Biochemist: We have a nanobody and its target, a bacterial urease-associated protein.

The target sequence is: MALELRPNCEGCDKDLPPAATDAMICSYECTWCSACVDRLRNVCPNCGGGFVPRPIRPATEWRPGLSVAQRPASTRRVHMSFSWVQAQELSAALAGIDPAAR

The starting nanobody is: QVQLQESGGGLVQAGGSLRLSCAASEHTFKSFKMGWFRQAPGKEREFVAAILVKIDLPYYADSVKGRFTISRDNAKRTQYLQMSSLKPEDTAVYYCAATSYFRLGFDEEDFDYWGQGTQVTVSS

Predicted structure:
């Protein structure tokens, strides 16, 4: 299974196309832009873990069968179902704990 | 098989108190998030309270904040909802809910397990 490229930030709904350099993912692939990750203080509301920059999937087919065209991004948009106050309460509880120790 | 079982509902006068219990199976009591919803006649089921179990972080709907308190008894595998200063608008069927995975979110879709409900009626 390949990494699912999701189309938008769950926090602000900003478009995060495959080439976006500000897309961040948690270990379960929920997708937020870097500005919203800063606002979350690196605490994923969906899993409690940290975020990393999302890898770029090339448009060029350097390896046969592997490209954005061959393995396209998801079109399903996801939005946070909670308020920023609720998210920031979770962040306050967890941000002081290194992600590896969570 | 029953995963969650509510009890403690009943008739109470306005201004009174009531404690609801939610007995959970061992597996379900180890859920990452447990909580309470309620449904008044003709209305959609609405969030009341929940707790992120591992970090003991409670969340409350604005309408109940300060009046309701969620708590847990690990030995009895039971979650409680202490309701105080009850109002007629608190009249509803109250449901215990849980999910086996962590996810911040307090809509019905954010919970996997549901009890059968217990009726709370607050007379004026």
């Amino acid at each position: 299974m390949a990494l699912e490229l999701r189309p938008n930030c769950e926090g602000c709904d900003k478009d995060l196309p495959p080439a976006a350099t500000d897309a961040m993912i948690c270990s379960y692939e929920c997708t937020w832009c870097s500005a919203c990750v800063d606002r979350l203080r690196n605490v994923c509301p969906n899993c409690g873990g940290g975020f990393v920059p999302r890898p770029i999937r090339p448009a060029t087919e350097w390896r046969p069968g592997l490209s954005v065209a061959q393995r396209p991004a998801s079109t399903r948009r996801v939005h946070m179902s909670f308020s920023w106050v609720q998210a920031q309460e979770l962040s306050a509880a967890l941000a002081g704990i290194d992600p590896a120790a969570r | 098989q029953v995963q969650l079982q509510e009890s403690g509902g009943g008739l109470v006068q306005a201004g009174g108190s009531l404690r609801l219990s939610c007995a959970a199976s061992e597996h379900t009591f180890k859920s990452f998030k447990m909580g309470w919803f309620r449904q008044a006649p003709g209305k959609e089921r609405e969030f009341v309270a929940a707790i992120l179990v591992k970090i003991d972080l409670p969340y409350y709907a604005d309408s109940v904040k300060g009046r309701f308190t969620i708590s847990r008894d690990n030995a009895k595998r039971t979650q409680y909802l202490q309701m105080s200063s009850l109002k007629p608008e608190d009249t509803a069927v109250y449901y215990c809910a849980a999910t086996s995975y962590f996810r911040l979110g307090f809509d019905e879709e954010d919970f996997d397990y549901w009890g059968q409900g217990t009726q709370v009626t607050v007379s004026s």

How does it sit?

Structural biologist: In CDR2, Ile55 rests against target Leu94 and Leu57 against target Leu90, while Tyr59 lies on target Gln86 and hydrogen-bonds to its backbone. In CDR3, Phe102 covers target Asn46, Cys47, Gly48 and Leu90, and Phe106 meets target Gln86. Binder Leu104 nestles among target Pro45, Phe82, Ala87 and Leu90, sharing a backbone hydrogen bond with that proline.

Numbering is sequential along each chain. All structures and binding outcomes here are computed predictions, not measurements.

Biochemist: With that as the parent, would Tyr59Phe hurt binding?

Structural biologist: No, it is predicted to have no real effect. The ring still lies on target Gln86, so the lost hydrogen bond seems dispensable. The parent stays, since only an improved mutant replaces it.

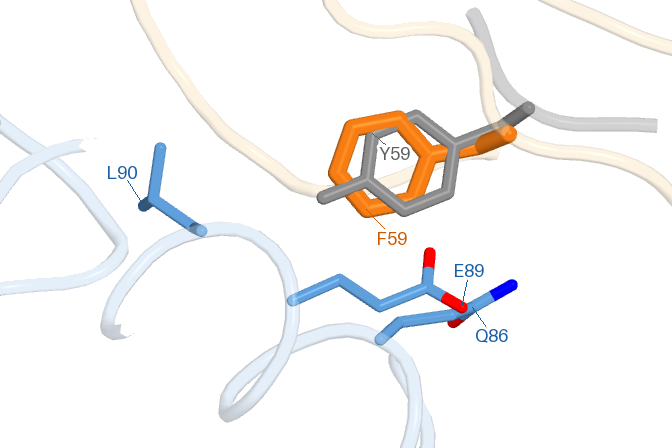
Tyr59Phe near target Gln86, Glu89 and Leu90, with the old side chain gray, the new one orange and target residues blue. Only one of the repeated predictions is pictured each time, with dashes for its possible hydrogen bonds; only those that persist from model to model count as bonds in the text.

Biochemist: Does Ile55Arg gain or lose affinity?

Structural biologist: It loses predicted affinity. Isoleucine meets target Leu94, whereas the mutant has no reliable placement. A long, charged side chain probably suits that greasy spot poorly.

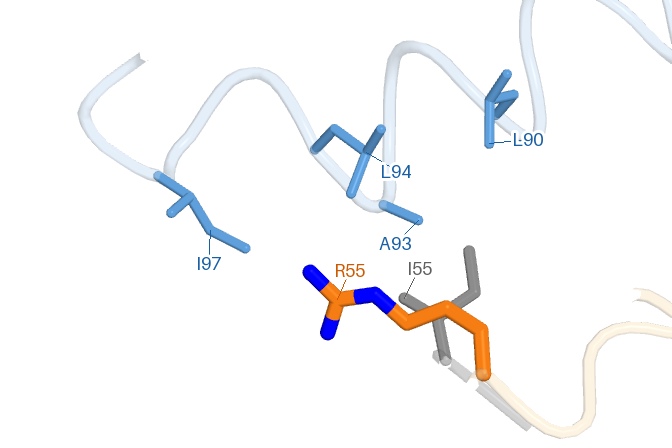
Ile55Arg beside target Leu90, Ala93, Leu94 and Ile97.

Biochemist: Can Ile55Phe + Asp107Glu be regarded as beneficial?

Structural biologist: No, it is predicted to be detrimental, and the binding geometry becomes uncertain. A ring may crowd target Leu94, but lengthening binder Asp107, which grazes target Ser81, could also matter.

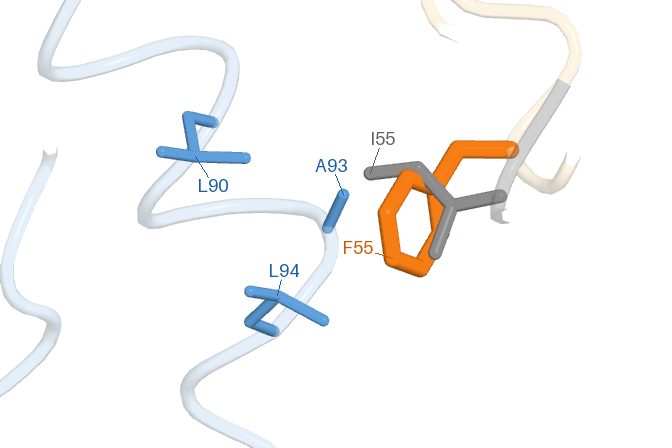
Ile55Phe beside target Leu90, Ala93 and Leu94.

Biochemist: Could Tyr59Pro + Leu104Phe boost binding?

Structural biologist: No, binding is expected to fall, with no dependable arrangement. Proline removes the aromatic ring from target Gln86 and constrains the backbone, while phenylalanine may overfill the space by target Pro45 and Phe82.

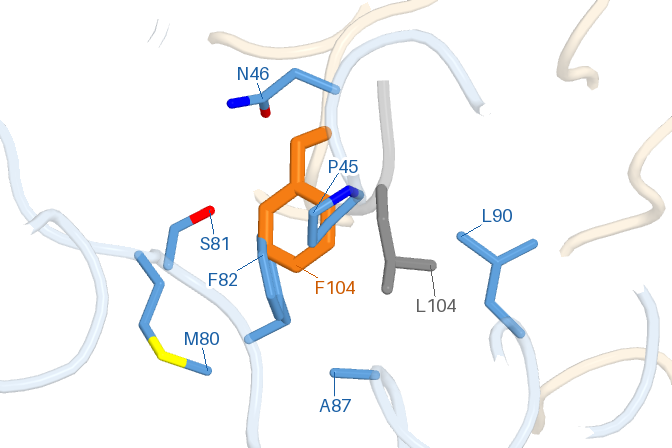
Leu104Phe, with the mutant laid onto the parent's pose, near target Pro45, Phe82, Ala87 and Leu90.

Biochemist: Would Leu104Phe alone hurt how the binder sticks?

Structural biologist: Yes, it's predicted to hurt even alone. Leucine fits among target Pro45, Phe82, Ala87 and Leu90, but this mutant doesn't settle convincingly. Hydrophobicity is apparently insufficient without the matching shape.

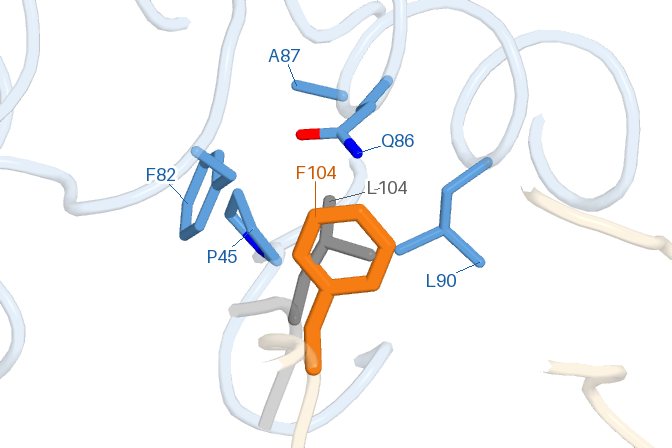
Leu104Phe among target Pro45, Phe82, Ala87 and Leu90.

Biochemist: Tell me whether Ile55Thr + Tyr59Val gains or loses affinity.

Structural biologist: It loses computed affinity, and its placement is doubtful. Both side chains shrink, plausibly covering less of target Leu94 and Gln86, though their effects can't be separated.

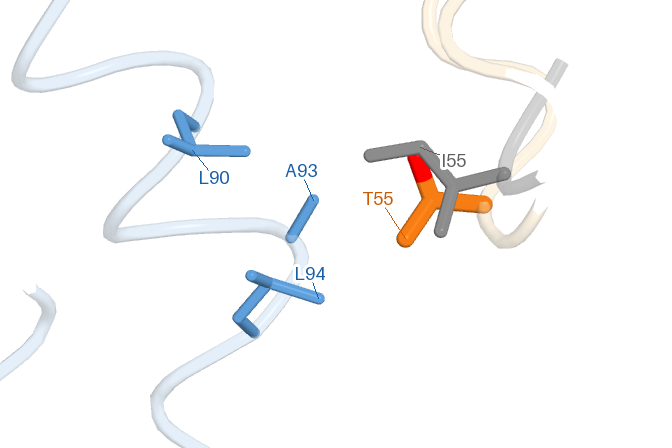
Ile55Thr near target Leu90, Ala93 and Leu94.

Biochemist: Is Leu104Val beneficial for engaging the target?

Structural biologist: No, it is modelled as detrimental, with no trustworthy docking. Valine is shorter and branches nearer the backbone, so it may fail to fill leucine's place between target Phe82 and Leu90.

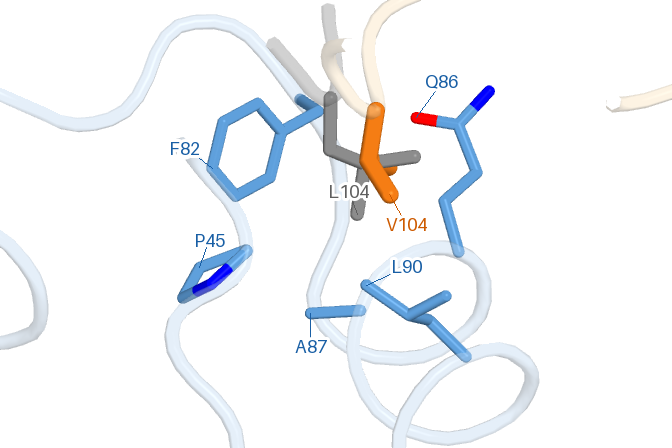
Leu104Val among target Pro45, Phe82, Ala87 and Leu90.

Biochemist: Could Arg103Phe + Gly105Asn strengthen binding?

Structural biologist: No, predicted binding stays level. The phenylalanine leans on target Asn46, which arginine only brushes, but the asparagine lacks glycine's faint touch on target Ser81 and Phe82. Binder Phe102 also leaves target Gly48, and binder Phe106 leaves target Gln86, so gains and losses may cancel.

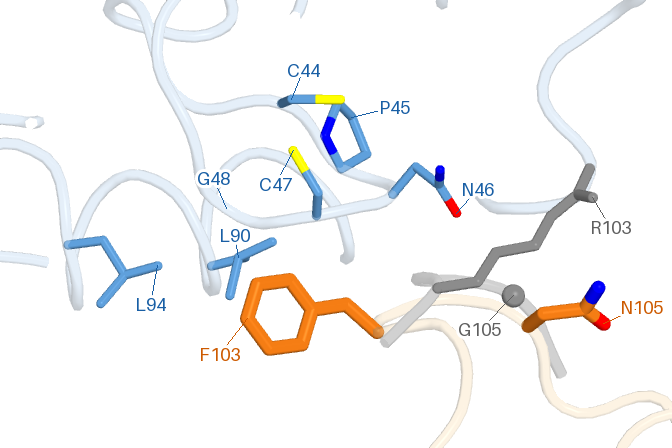
Arg103Phe + Gly105Asn with target Pro45, Asn46, Cys47, Gly48 and Leu90.

Biochemist: Would Leu57Ile + Tyr59Gln hurt?

Structural biologist: Yes, it's predicted to weaken binding, leaving the orientation unresolved. Altered branching against target Leu90, or a flexible polar chain replacing the ring on target Gln86, could be responsible.

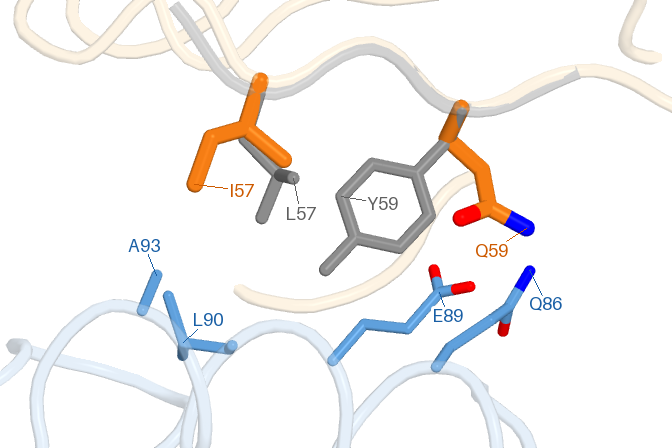
Leu57Ile + Tyr59Gln laid onto the parent's pose, near target Gln86, Glu89, Leu90 and Ala93.

Biochemist: Does Tyr101Arg + Asp110Asn gain or lose affinity?

Structural biologist: Neither; predicted affinity is about the same. Binder position 101 has no lasting target contact either way, and position 110 still only skims target Ser81. These charge changes seem too peripheral to matter.

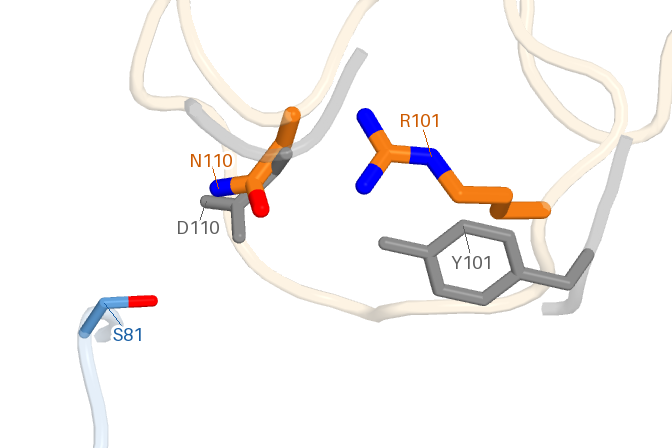
Tyr101Arg + Asp110Asn with target Ser81.

Biochemist: Can Asp56Gly + Arg103Leu be considered beneficial?

Structural biologist: Yes, it is predicted to be beneficial, and becomes the parent. Where arginine grazes target Pro45 and Asn46, leucine presses against target Asn46, Cys47 and Leu90 and makes a backbone hydrogen bond with that asparagine. Binder Phe102 meanwhile gives up target Cys47, Gly48 and Leu90.

Leucine plausibly suits this partly nonpolar patch better than a charged chain. Binder position 56 has no stable contact before or after, but glycine could contribute through loop shape.

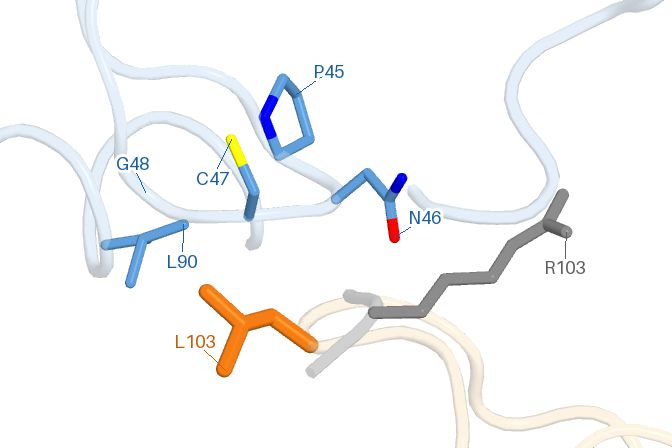
Arg103Leu near target Pro45, Asn46, Cys47, Gly48 and Leu90.

Biochemist: Could Leu57Phe + Tyr59Arg boost this parent's binding?

Structural biologist: No, predicted binding drops sharply, and no clear arrangement emerges. In this parent, binder Leu57 touches target Glu89 and Leu90, while binder Tyr59 lies on target Gln86 and Glu89 and hydrogen-bonds to the helix backbone. Extra bulk and charge may spoil that fit, despite arginine's possible attraction to glutamate.

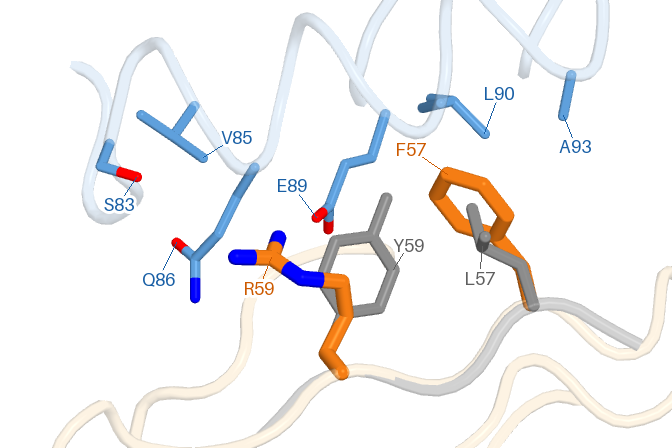
Leu57Phe + Tyr59Arg laid onto the parent's pose, near target Gln86, Glu89 and Leu90.

Biochemist: Would Leu104Trp hurt its grip?

Structural biologist: Yes, it's predicted to hurt badly, and the binder cannot be placed with confidence. Tryptophan's double ring is probably too large for leucine's niche by target Pro45, Phe82 and Leu90.

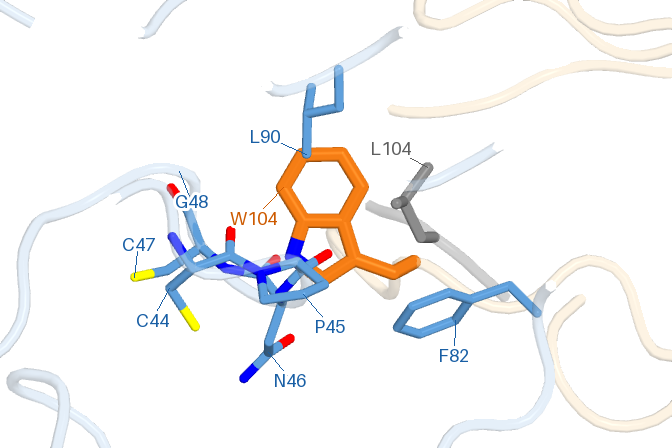
Leu104Trp laid onto the parent's pose, near target Pro45, Asn46, Phe82 and Leu90.

Biochemist: Tell me whether Phe102Ala gains or loses affinity.

Structural biologist: It gains predicted affinity and is carried forward. The parent's phenylalanine rests only on target Asn46, and alanine keeps that contact. With binder Leu103 covering target Cys47 and Leu90, the ring may be surplus bulk.

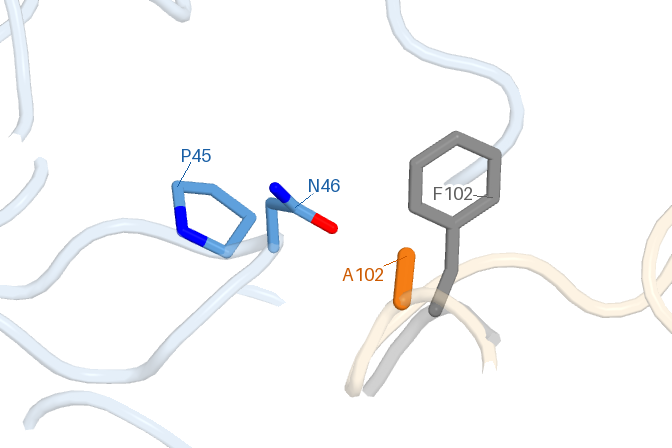
Phe102Ala beside target Pro45 and Asn46.

Biochemist: Is Ala102Leu beneficial, then?

Structural biologist: No, it is computed to be detrimental. Though larger, leucine hardly reaches target Asn46, suggesting that a small side chain sits more closely against this loop. Alanine stays.

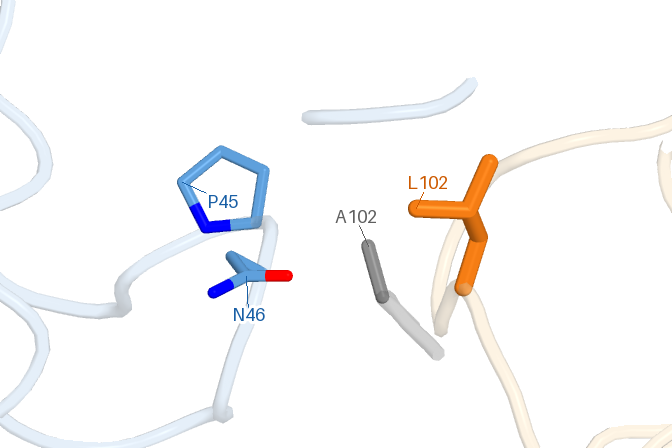
Ala102Leu beside target Pro45 and Asn46.

Biochemist: Could Leu104Tyr + Gly105Tyr improve binding?

Structural biologist: No, binding is expected to fall steeply, with no credible placement. One ring replaces the well-seated leucine, and another replaces a tiny, flexible glycine beside target Ser81 and Phe82. Crowding at either site is plausible.

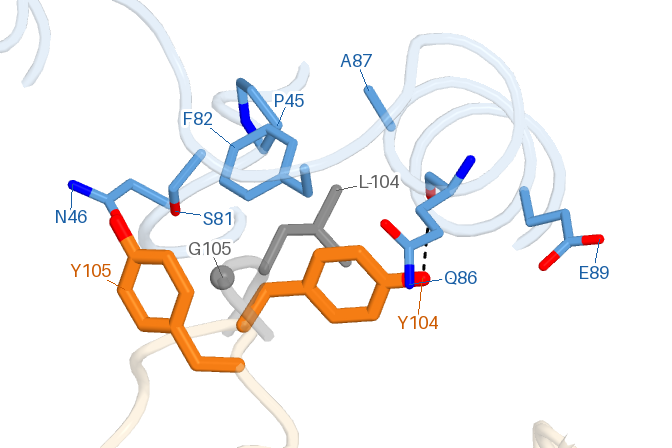
Leu104Tyr + Gly105Tyr near target Pro45, Ser81, Phe82 and Gln86.

Biochemist: Would Ile55Tyr + Phe106Tyr hurt?

Structural biologist: Yes, the predicted loss is large, and the geometry is unsettled. Binder Ile55 meets target Leu94, and Phe106 in this parent meets target Phe82 and Gln86. Bulk at the first site or a buried hydroxyl at the second might be costly.

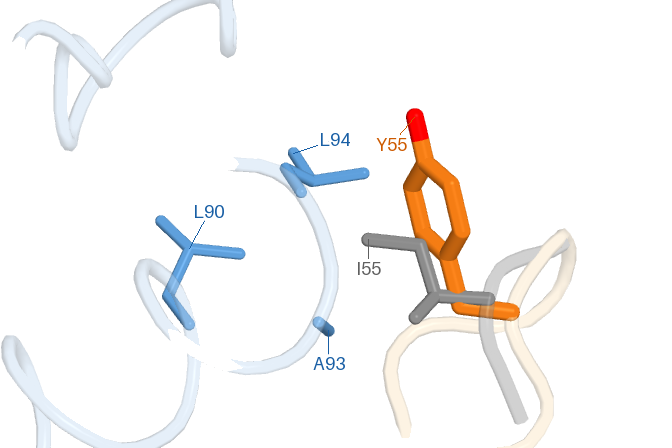
Ile55Tyr, with the mutant laid onto the parent's pose, near target Leu90, Ala93 and Leu94.

Biochemist: Does Tyr59Phe + Tyr101Gly gain or lose affinity?

Structural biologist: It gains a great deal of predicted affinity and becomes the parent. Binder Phe59 stays against target Gln86 and Glu89 but loses tyrosine's hydrogen bonds to the backbone of target Gln86 and Leu90. Binder position 101 still has no persistent contact, so the contacts don't explain the gain. Tyr59Phe alone is neutral in the starting design, hinting that glycine helps the loop settle, but the parent differs and neither substitution can take sole credit.

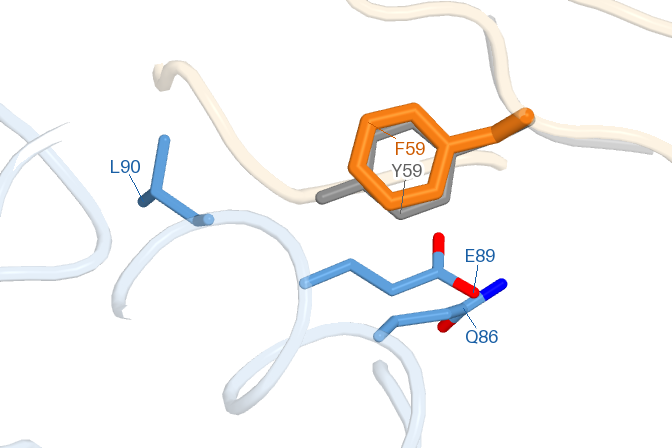
Tyr59Phe near target Gln86, Glu89 and Leu90.

Biochemist: Which design is best overall?

Structural biologist: That one, carrying Asp56Gly + Tyr59Phe + Tyr101Gly + Phe102Ala + Arg103Leu. It is predicted to bind far better than the start, with a confidently modelled interface.

Its sequence is: QVQLQESGGGLVQAGGSLRLSCAASEHTFKSFKMGWFRQAPGKEREFVAAILVKIGLPFYADSVKGRFTISRDNAKRTQYLQMSSLKPEDTAVYYCAATSGALLGFDEEDFDYWGQGTQVTVSS

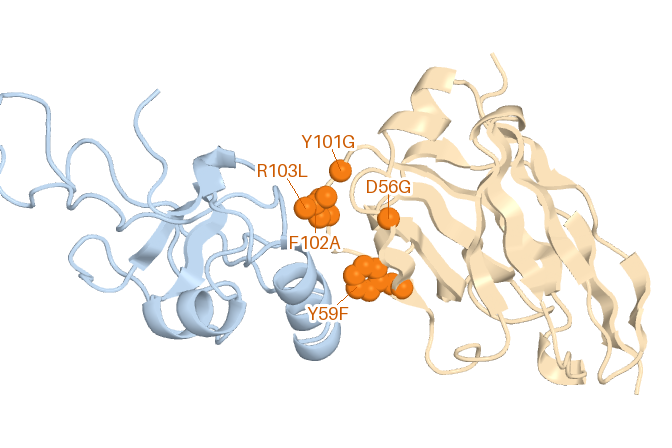
The whole final complex, with the target pale blue, the binder pale orange and side chains that differ from the start as orange spheres.

Biochemist: So what does this target want from a binder?

Structural biologist: The predictions favor a closely fitted, mostly hydrophobic surface built around leucines at binder positions 103 and 104. Their backbones hydrogen-bond to the target loop at Pro45 and Asn46, while they also cover target Cys47, Phe82, Ala87 and Leu90. Beside that pair, a small alanine is favored at 102, against target Asn46.

Along the target helix, they favor binder Ile55 against target Leu94, an aromatic ring at 59 against target Gln86 and Glu89, with no hydroxyl required, and binder Phe106 against target Gln86. Binder glycines at 56 and 101 accompany gains, though their own roles are unresolved.

They disfavor aromatics or valine at binder position 104, arginine at 55, and bulk at 102 once Leu103 is present. Less certainly, because those substitutions come in pairs, they also argue against rings or threonine at 55, replacing Leu57, and giving up the aromatic ring at 59.